# Designing a nanobody against a GNAT acetyltransferase domain

Target sequence: MILFKQAMLEDANELVKVKIEAFKEDVLLYGSGPSGHDSLDIQRNLIKNELCYKILNRNKIIGGFVIFNRGNNHFRLGNIFIHPDYQNKGIGTLAIKFIEKEFNYVKKWSLDTPYLSYRNHHFYEKMGYKKVSETKPEEGSEFRLYEYEKIMG

Starting nanobody: QVQLVESGGGLVQAGGSLRLSCAASGSISSFSELGWYRQAPGKQRELVAVIFDDGDTKYADSVEGRSTISSDNAKNTVYLQLSSLKPEDTAVYYCNAANSYLFGSGPGPQYWGQGTQVTVSS

Structure prediction before any mutation:
């Protein structure tokens, strides 16, 4: 049984452990995961200052996400992460449905995802997101983020 | 651990068609995505087509409407049908199998074939 609950400070260590596993392939491919994904201090700050959630299977933390209020009924979805052992079980779809129901007053959602993450592109587009822009790569790099938006209505 | 072998490349006149095949040494049904990429001389490798584990497909703009990706899990084979070929389609075509994590930043663990040359003459 999959549950979504707001994270508490005592969850921070376990959330970071799961995050490290969820982004291990990113480290191999890009030399790093998302900024701060392995930082306990950053995870604690997210729990204190943002809408931070844990994903539970039978009281075990198997993933999480963070939501940022950008004002003007615009919320930004930070990285969703799911432990590799729980991939391909429809949990991503459940998370998006939970988020949209819980924050049903939000008019616009935004997020980003790396340019080579074709499975993420497919998933978000299937959930009604549309690519609206890309970041500019740093000199000597091809790395960029695709920016996605979903207008609620 | 899984080996991929492409075949079906060759020399083709502009406007012609080719079917590329990619035979896997093991089961392809466990991968989250199967794809074809290409690399022209002096260019970076680029996506041509991908089929996801839910059966949906995605194509590069340059080949949309002229290509079809499919898979046969019983034969452990991935196919790319190319039609209305143009000289700019000339490249080495690579088969790819990947087990990407949803919401991860990259393709995850992946395997590549050695490639098959496609040459389109004008």
């Amino acid at each position: 049984m999959i549950l979504f609950k707001q994270a508490m400070l005592e969850d921070a260590n376990e959330l970071v452990k799961v995050k490290i596993e969820a982004f291990k392939e990113d480290v191999l491919l890009y030399g790093s995961g998302p900024s701060g994904h392995d930082s306990l201090d950053i995870q604690r700050n997210l729990i204190k200052n943002e809408l931070c959630y844990k994903i539970l299977n039978r009281n075990k933390i198997i993933g999480g996400f963070v939501i940022f209020n950008r004002g003007n009924n615009h919320f930004r979805l930070g990285n969703i992460f799911i432990h590799p052992d729980y991939q391909n079980k429809g949990i991503g779809t459940l998370a998006i449905k939970f988020i949209e129901k819980e924050f049903n007053y939000v008019k616009k959602w935004s997020l980003d995802t790396p340019y080579l993450s074709y499975r993420n592109h497919h998933f978000y587009e299937k959930m009604g997101y549309k690519k609206v822009s890309e970041t500019k790569p740093e000199e000597g790099s091809e790395f960029r983020l695709y920016e996605y938006e979903k207008i609620m209505g | 651990q899984v080996q991929l072998v492409e075949s079906g490349g060759g020399l083709v006149q502009a406007g012609g068609s080719l079917r590329l095949s990619c035979a896997a040494s093991g089961s392809i049904s466990s991968f989250s995505e199967l794809g074809w990429y290409r690399q022209a001389p002096g260019k970076q490798r680029e996506l041509v087509a991908v089929i996801f584990d839910d059966g949906d497909t995605k194509y590069a703009d340059s080949v949309e409407g002229r290509s079809t990706i499919s898979s046969d899990n019983a034969k452990n084979t991935v196919y790319l049908q190319l039609s209305s070929l143009k000289p700019e389609d000339t490249a080495v075509y690579y088969c790819n199998a990947a087990n990407s994590y949803l919401f991860g930043s990259g393709p995850g663990p992946q395997y590549w074939g050695q490639g098959t040359q496609v040459t389109v003459s004008s």

The target is a GNAT acetyltransferase domain-containing protein. The site spans two helical stretches (A22 to Y30 and Y118 to K126), strands including L77 to I80 and L111 to P114, and loop residues such as P34 and N88. Numbering is sequential along each chain, without an antibody scheme.

All structures and outcomes here are computed, and none has been tested experimentally. Each mutant is compared with the reference, the best design so far. That is initially the starting nanobody, which has no reliably modelled pose.

## Mutant 1

Q: What does F103Y do in CDR3?

A: It underperforms in silico and is dropped. Tyrosine adds a hydroxyl to the ring, but neither version docks convincingly, so contacts cannot explain the result.

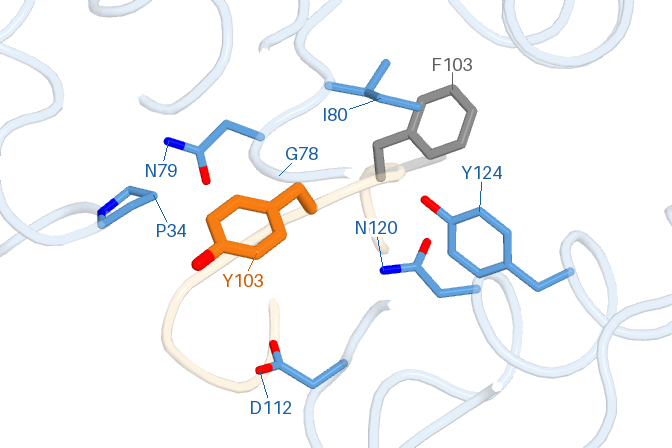
F103Y near target N79, I80 and Y124, with the old side chain gray, the new one orange and target residues blue. The close-ups each come from a single predicted structure, whose polar contacts are dashed; the description keeps to bonds found in a majority of the models.

## Mutant 2

Q: How does L102I + F103Y + G106D fare in CDR3?

A: The combination is predicted to be harmful. It adds a branch near the backbone, a hydroxyl and a negative charge, but placement remains too uncertain to interpret. The reference stays.

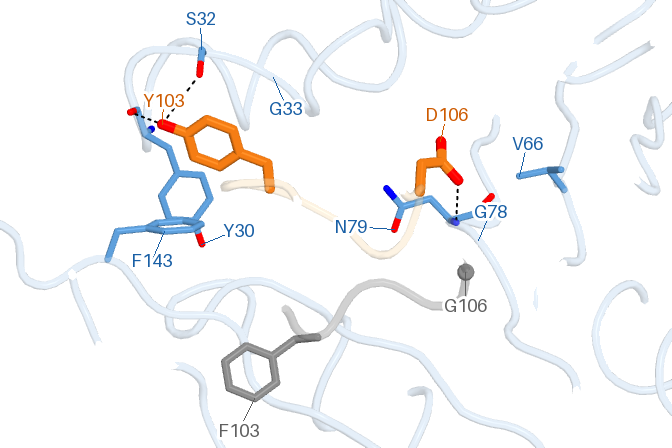
F103Y and G106D near target Y30 and N79, with the old binder laid onto the new pose.

## Mutant 3

Q: What about G106M alone?

A: It outperforms the start by a wide margin in silico and becomes the reference. A credible pose appears, with methionine resting against target D26, G33 and P34. Its flexible, nonpolar side chain probably fills space that glycine leaves empty.

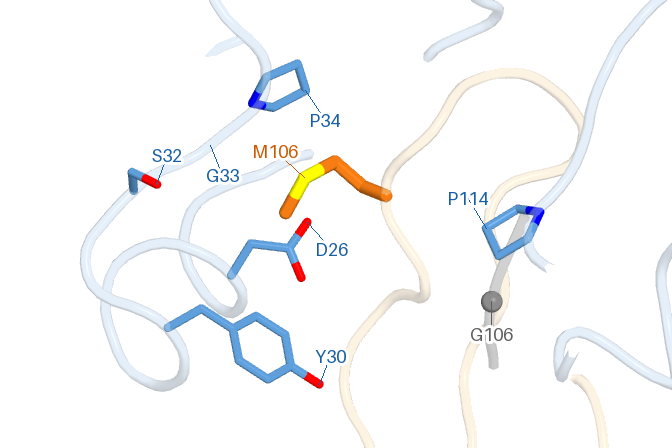
G106M near target D26, G33 and P34, with the old binder laid onto the new pose.

## Mutant 4

Q: What happens with E33Q + S100L + G104A?

A: The set is predicted to be beneficial and is carried forward. In CDR1, glutamine keeps glutamate's hydrogen bond to the target R119 backbone without the charge. In CDR3, leucine retains a backbone bond to R119 and adds contact with target S117, while residue 104 still only grazes the target.

Elsewhere, binder K58 gains contact with target Y118, and binder D56 loses its salt bridge to target K126. No single substitution can take the credit.

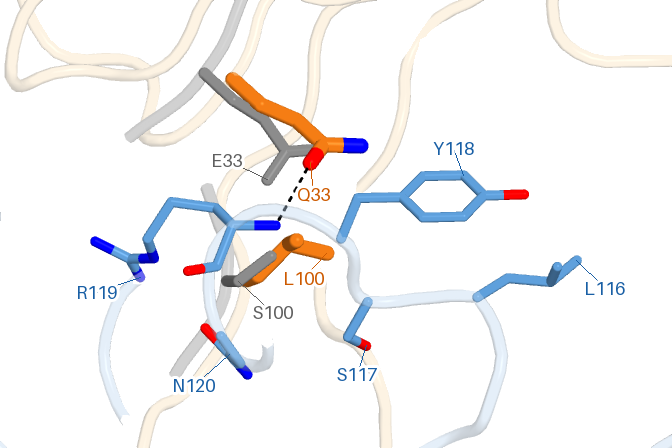
E33Q and S100L beside target S117, Y118 and R119.

## Mutant 5

Q: What is the effect of F52M in CDR2?

A: It is predicted to be strongly deleterious and is discarded. Phenylalanine lies against target Y118, R119 and H122, whereas methionine yields no dependable pose. These flat side chains probably favor a rigid ring as their partner.

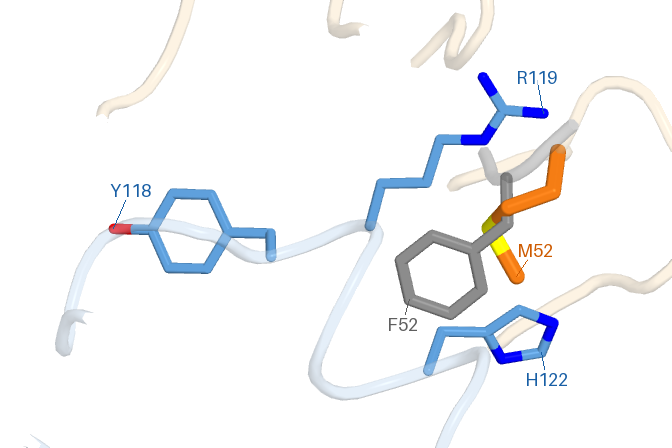
F52M beside target Y118, R119 and H122.

## Mutant 6

Q: How does K58R + Y111F compare?

A: This pair underperforms badly in silico, leaving the reference unchanged. Before, K58 in CDR2 touches target Y118, while Y111 in CDR3 contacts target L29 and hydrogen-bonds to E25. Afterwards, the pose is uncertain. The missing hydroxyl or the bulkier arginine could be responsible.

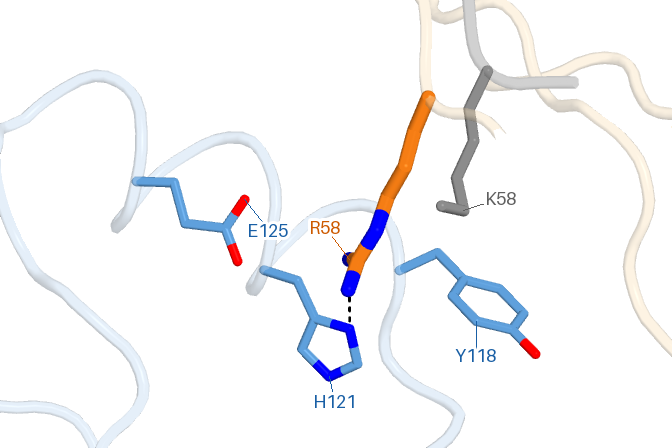
K58R near target Y118, H121 and E125.

## Mutant 7

Q: What does L100P do to CDR3?

A: It is predicted to be harmful, so leucine stays. Proline touches target S117 and R119, but the backbone hydrogen bond to R119 disappears. Proline has no amide hydrogen and restricts the loop, which may outweigh the restored salt bridge from binder D56 to target K126.

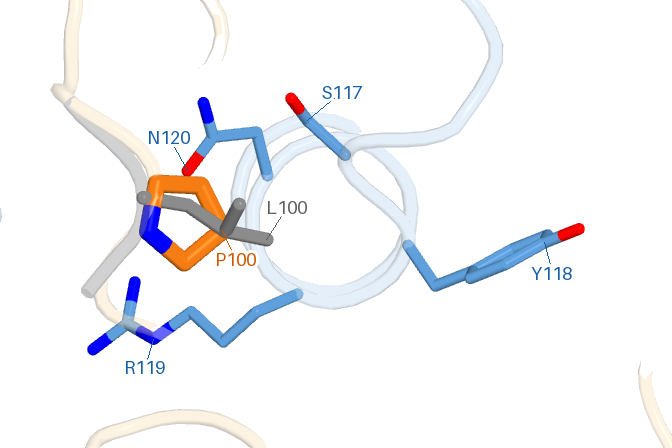
L100P beside target S117, R119 and N120.

## Mutant 8

Q: What comes of F52E + D53Y + N99T?

A: The predicted effect is severely deleterious, and none is kept. The reference has binder F52 against target Y118, R119 and H122, D53 salt-bridged to R119, and N99 hydrogen-bonded to N88. The mutant cannot be placed reliably. Given mutant 5, losing the ring is a plausible contributor.

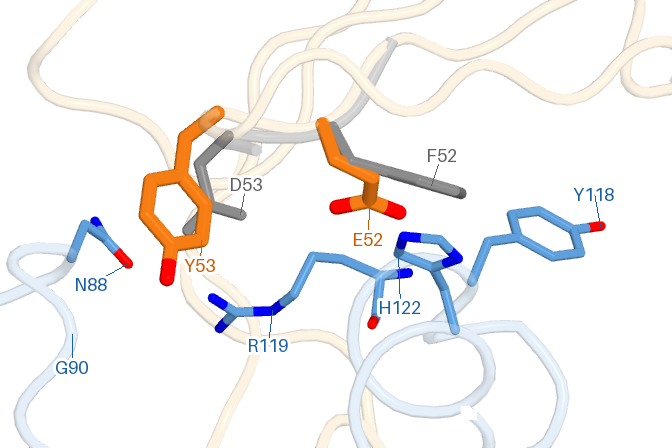
F52E and D53Y near target Y118, R119 and H122, with the mutant laid onto the earlier pose.

## Mutant 9

Q: And N99R in CDR3?

A: It outperforms the reference in silico and replaces it. Arginine trades asparagine's hydrogen bond to target N88 for packing and a salt bridge with target E25. A long, positive side chain seems to suit this acidic helix.

Binder Q33 also gains hydrogen bonds to the backbone of target L116 and Y118, although binder L100 loses its backbone bond to R119.

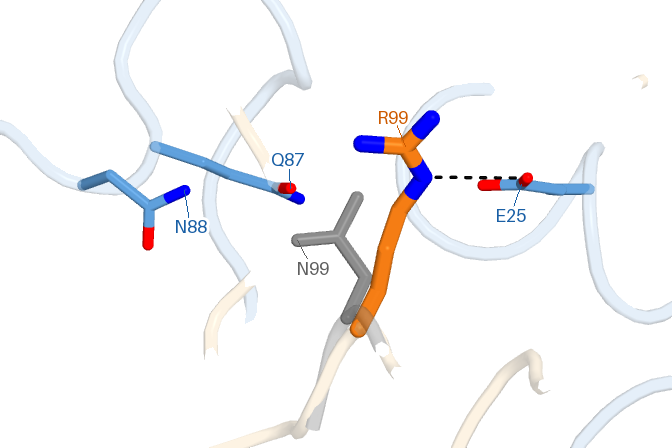
N99R with target E25, Q87 and N88.

## Mutant 10

Q: What does Y101D + A104G do in CDR3?

A: It is predicted to be very harmful and is set aside. Tyrosine contacts target F23 and hydrogen-bonds to D26. Aspartate still touches F23 but puts a negative charge beside D26. Residue 104 makes little contact either way, so repulsion is the likelier cause, though it is not isolated.

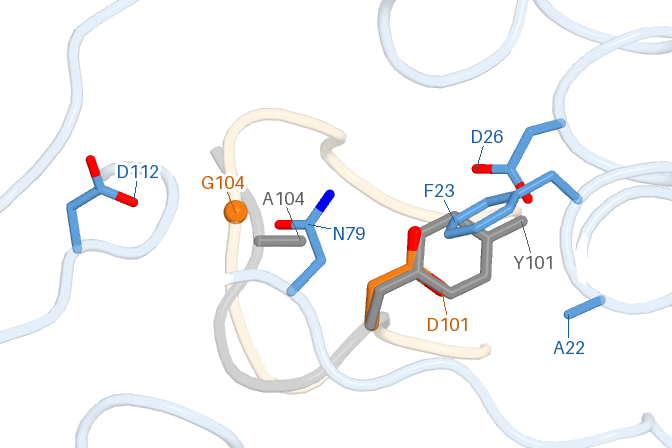
Y101D and A104G near target F23, D26 and N79.

## Mutant 11

Q: How does D53Y fare by itself in CDR2?

A: It underperforms in silico, so aspartate remains. Tyrosine gives up the salt bridge to target R119, instead touching target N88 and hydrogen-bonding to its backbone. The charge pair appears to be worth more.

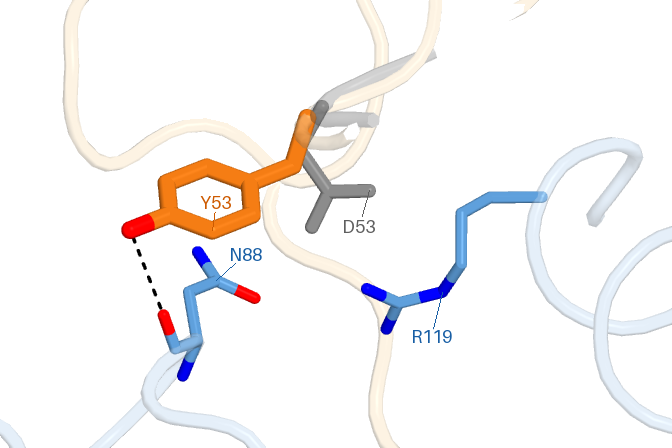
D53Y with target N88 and R119.

## Mutant 12

Q: What follows from F31V in CDR1?

A: The prediction is strongly deleterious, and phenylalanine stays. Both side chains merely brush target N88, so direct contacts do not explain the drop. Binder Q33 loses its bond to the target L116 backbone, hinting that the ring may support the shape of CDR1.

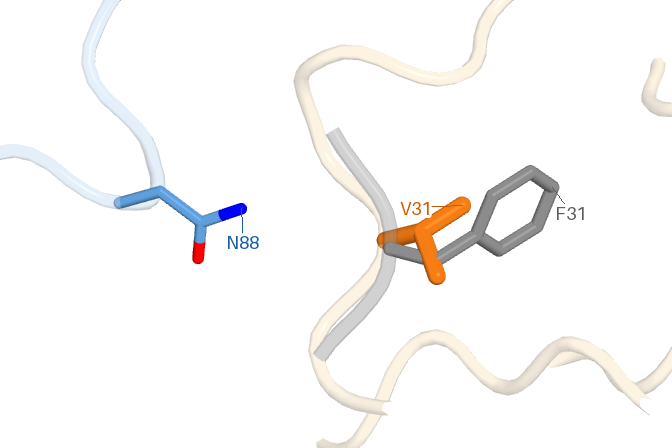
F31V beside target N88.

## Mutant 13

Q: What about R99Y + L100I + Y101W in CDR3?

A: This mutant falls far below the reference in silico and is dropped. The original residues pair with target E25, lie along S117, R119 and N120, and bond to D26, respectively. Their replacements give no trustworthy pose. Lost charge and altered bulk could both matter.

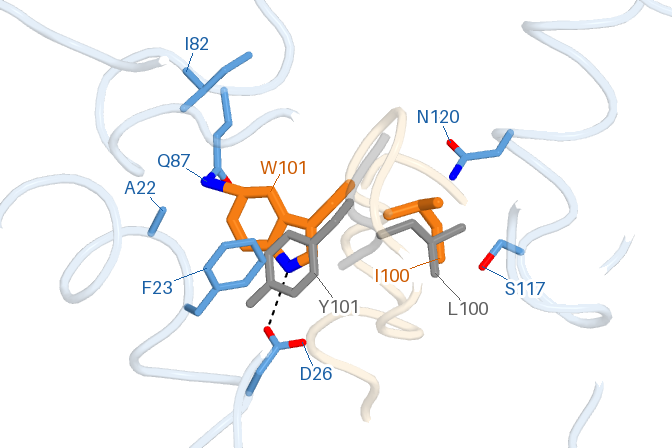
L100I and Y101W near target F23, D26 and N120.

## Mutant 14

Q: How does F52Y + L102Q + P107L turn out?

A: It is predicted to be highly harmful, and the reference holds. Binder F52 normally meets target Y118, R119 and H122, L102 meets N120, F123 and Y124, and P107 meets P114. The mutant has no clear placement. Making L102 polar beside aromatic rings may contribute, as may the added hydroxyl or looser loop.

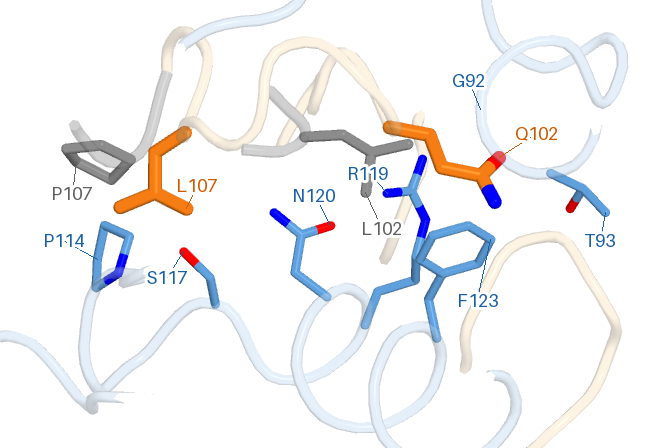
L102Q and P107L near target P114, N120 and F123, with the mutant laid onto the earlier pose.

## Mutant 15

Q: What does R99K change?

A: It is predicted to be neutral, and the reference keeps arginine. Lysine preserves the packing and salt bridge with target E25, suggesting that either long, positive side chain serves.

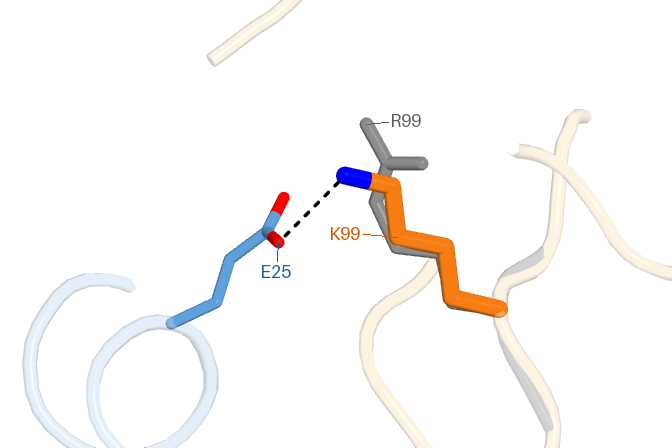
R99K beside target E25.

## Mutant 16

Q: What happens with S30N + Q33M + R99K?

A: The set underperforms sharply in silico and is not kept. In the reference, binder S30 bonds through its backbone to target N88, and Q33 to the backbone of L116, Y118 and R119. The mutant loses a reliable pose. Since R99K alone is predicted to be harmless, suspicion falls on CDR1, particularly methionine, which lacks glutamine's hydrogen-bonding amide.

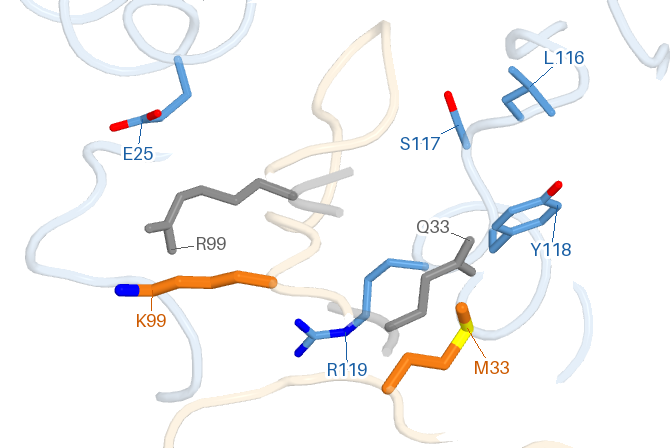
Q33M and R99K near target E25, L116, Y118 and R119.

## Mutant 17

Q: How does Y101H + M106I fare in CDR3?

A: The pair is predicted to be helpful and becomes the reference. Histidine keeps tyrosine's contact with target F23, its hydrogen bond to D26 and its backbone bond to N120. Isoleucine touches target P34 as methionine does and also reaches F23. That extra nonpolar packing may help, but neither substitution is tested alone.

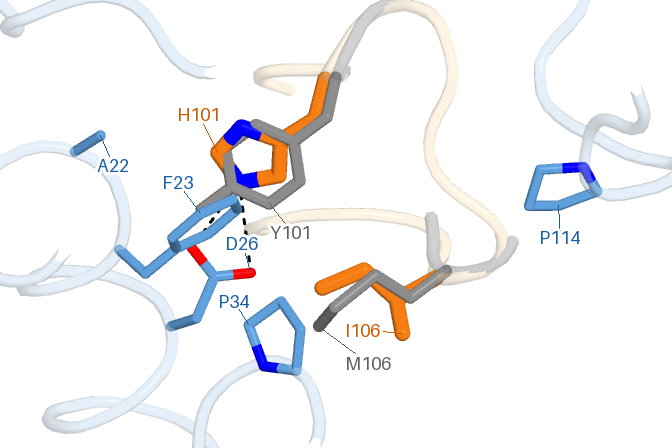
Y101H and M106I with target F23, D26 and P34.

## What this target wants

Mutant 17 is the best design overall, far outperforming the start in silico with a confidently modelled interface. It carries E33Q + N99R + S100L + Y101H + G104A + G106I.

Final sequence: QVQLVESGGGLVQAGGSLRLSCAASGSISSFSQLGWYRQAPGKQRELVAVIFDDGDTKYADSVEGRSTISSDNAKNTVYLQLSSLKPEDTAVYYCNAARLHLFASIPGPQYWGQGTQVTVSS

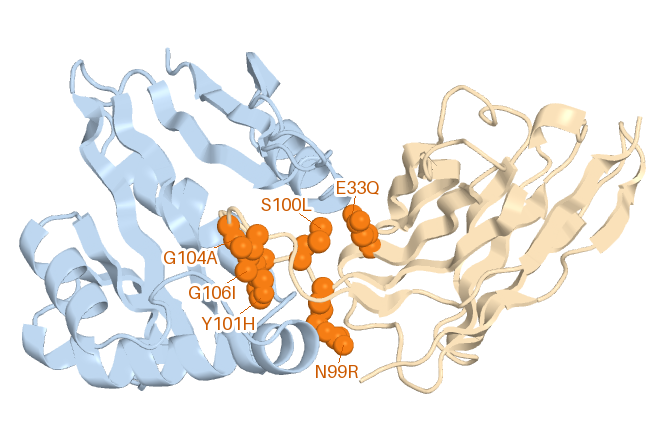
The final complex, with the target pale blue, the binder pale orange and side chains that differ from the start as orange spheres.

In CDR3, the predictions favor a nonpolar side chain at 106 against target P34, arginine or lysine at 99 opposite E25, and a hydrogen-bonding ring at 101 beside F23 and D26. Binder L102 and F103 supply further packing, with F103 nestled among target L77, I80, I96, L111 and Y124.

Around the target's Y118 helix, they favor phenylalanine at binder position 52, aspartate at 53 to pair with R119, and glutamine at 33 to bond with the target backbone, though that last preference rests on combined substitutions.

They disfavor proline at binder position 100, valine at 31 despite its scant contact, and probably a negative charge at 101, next to target D26.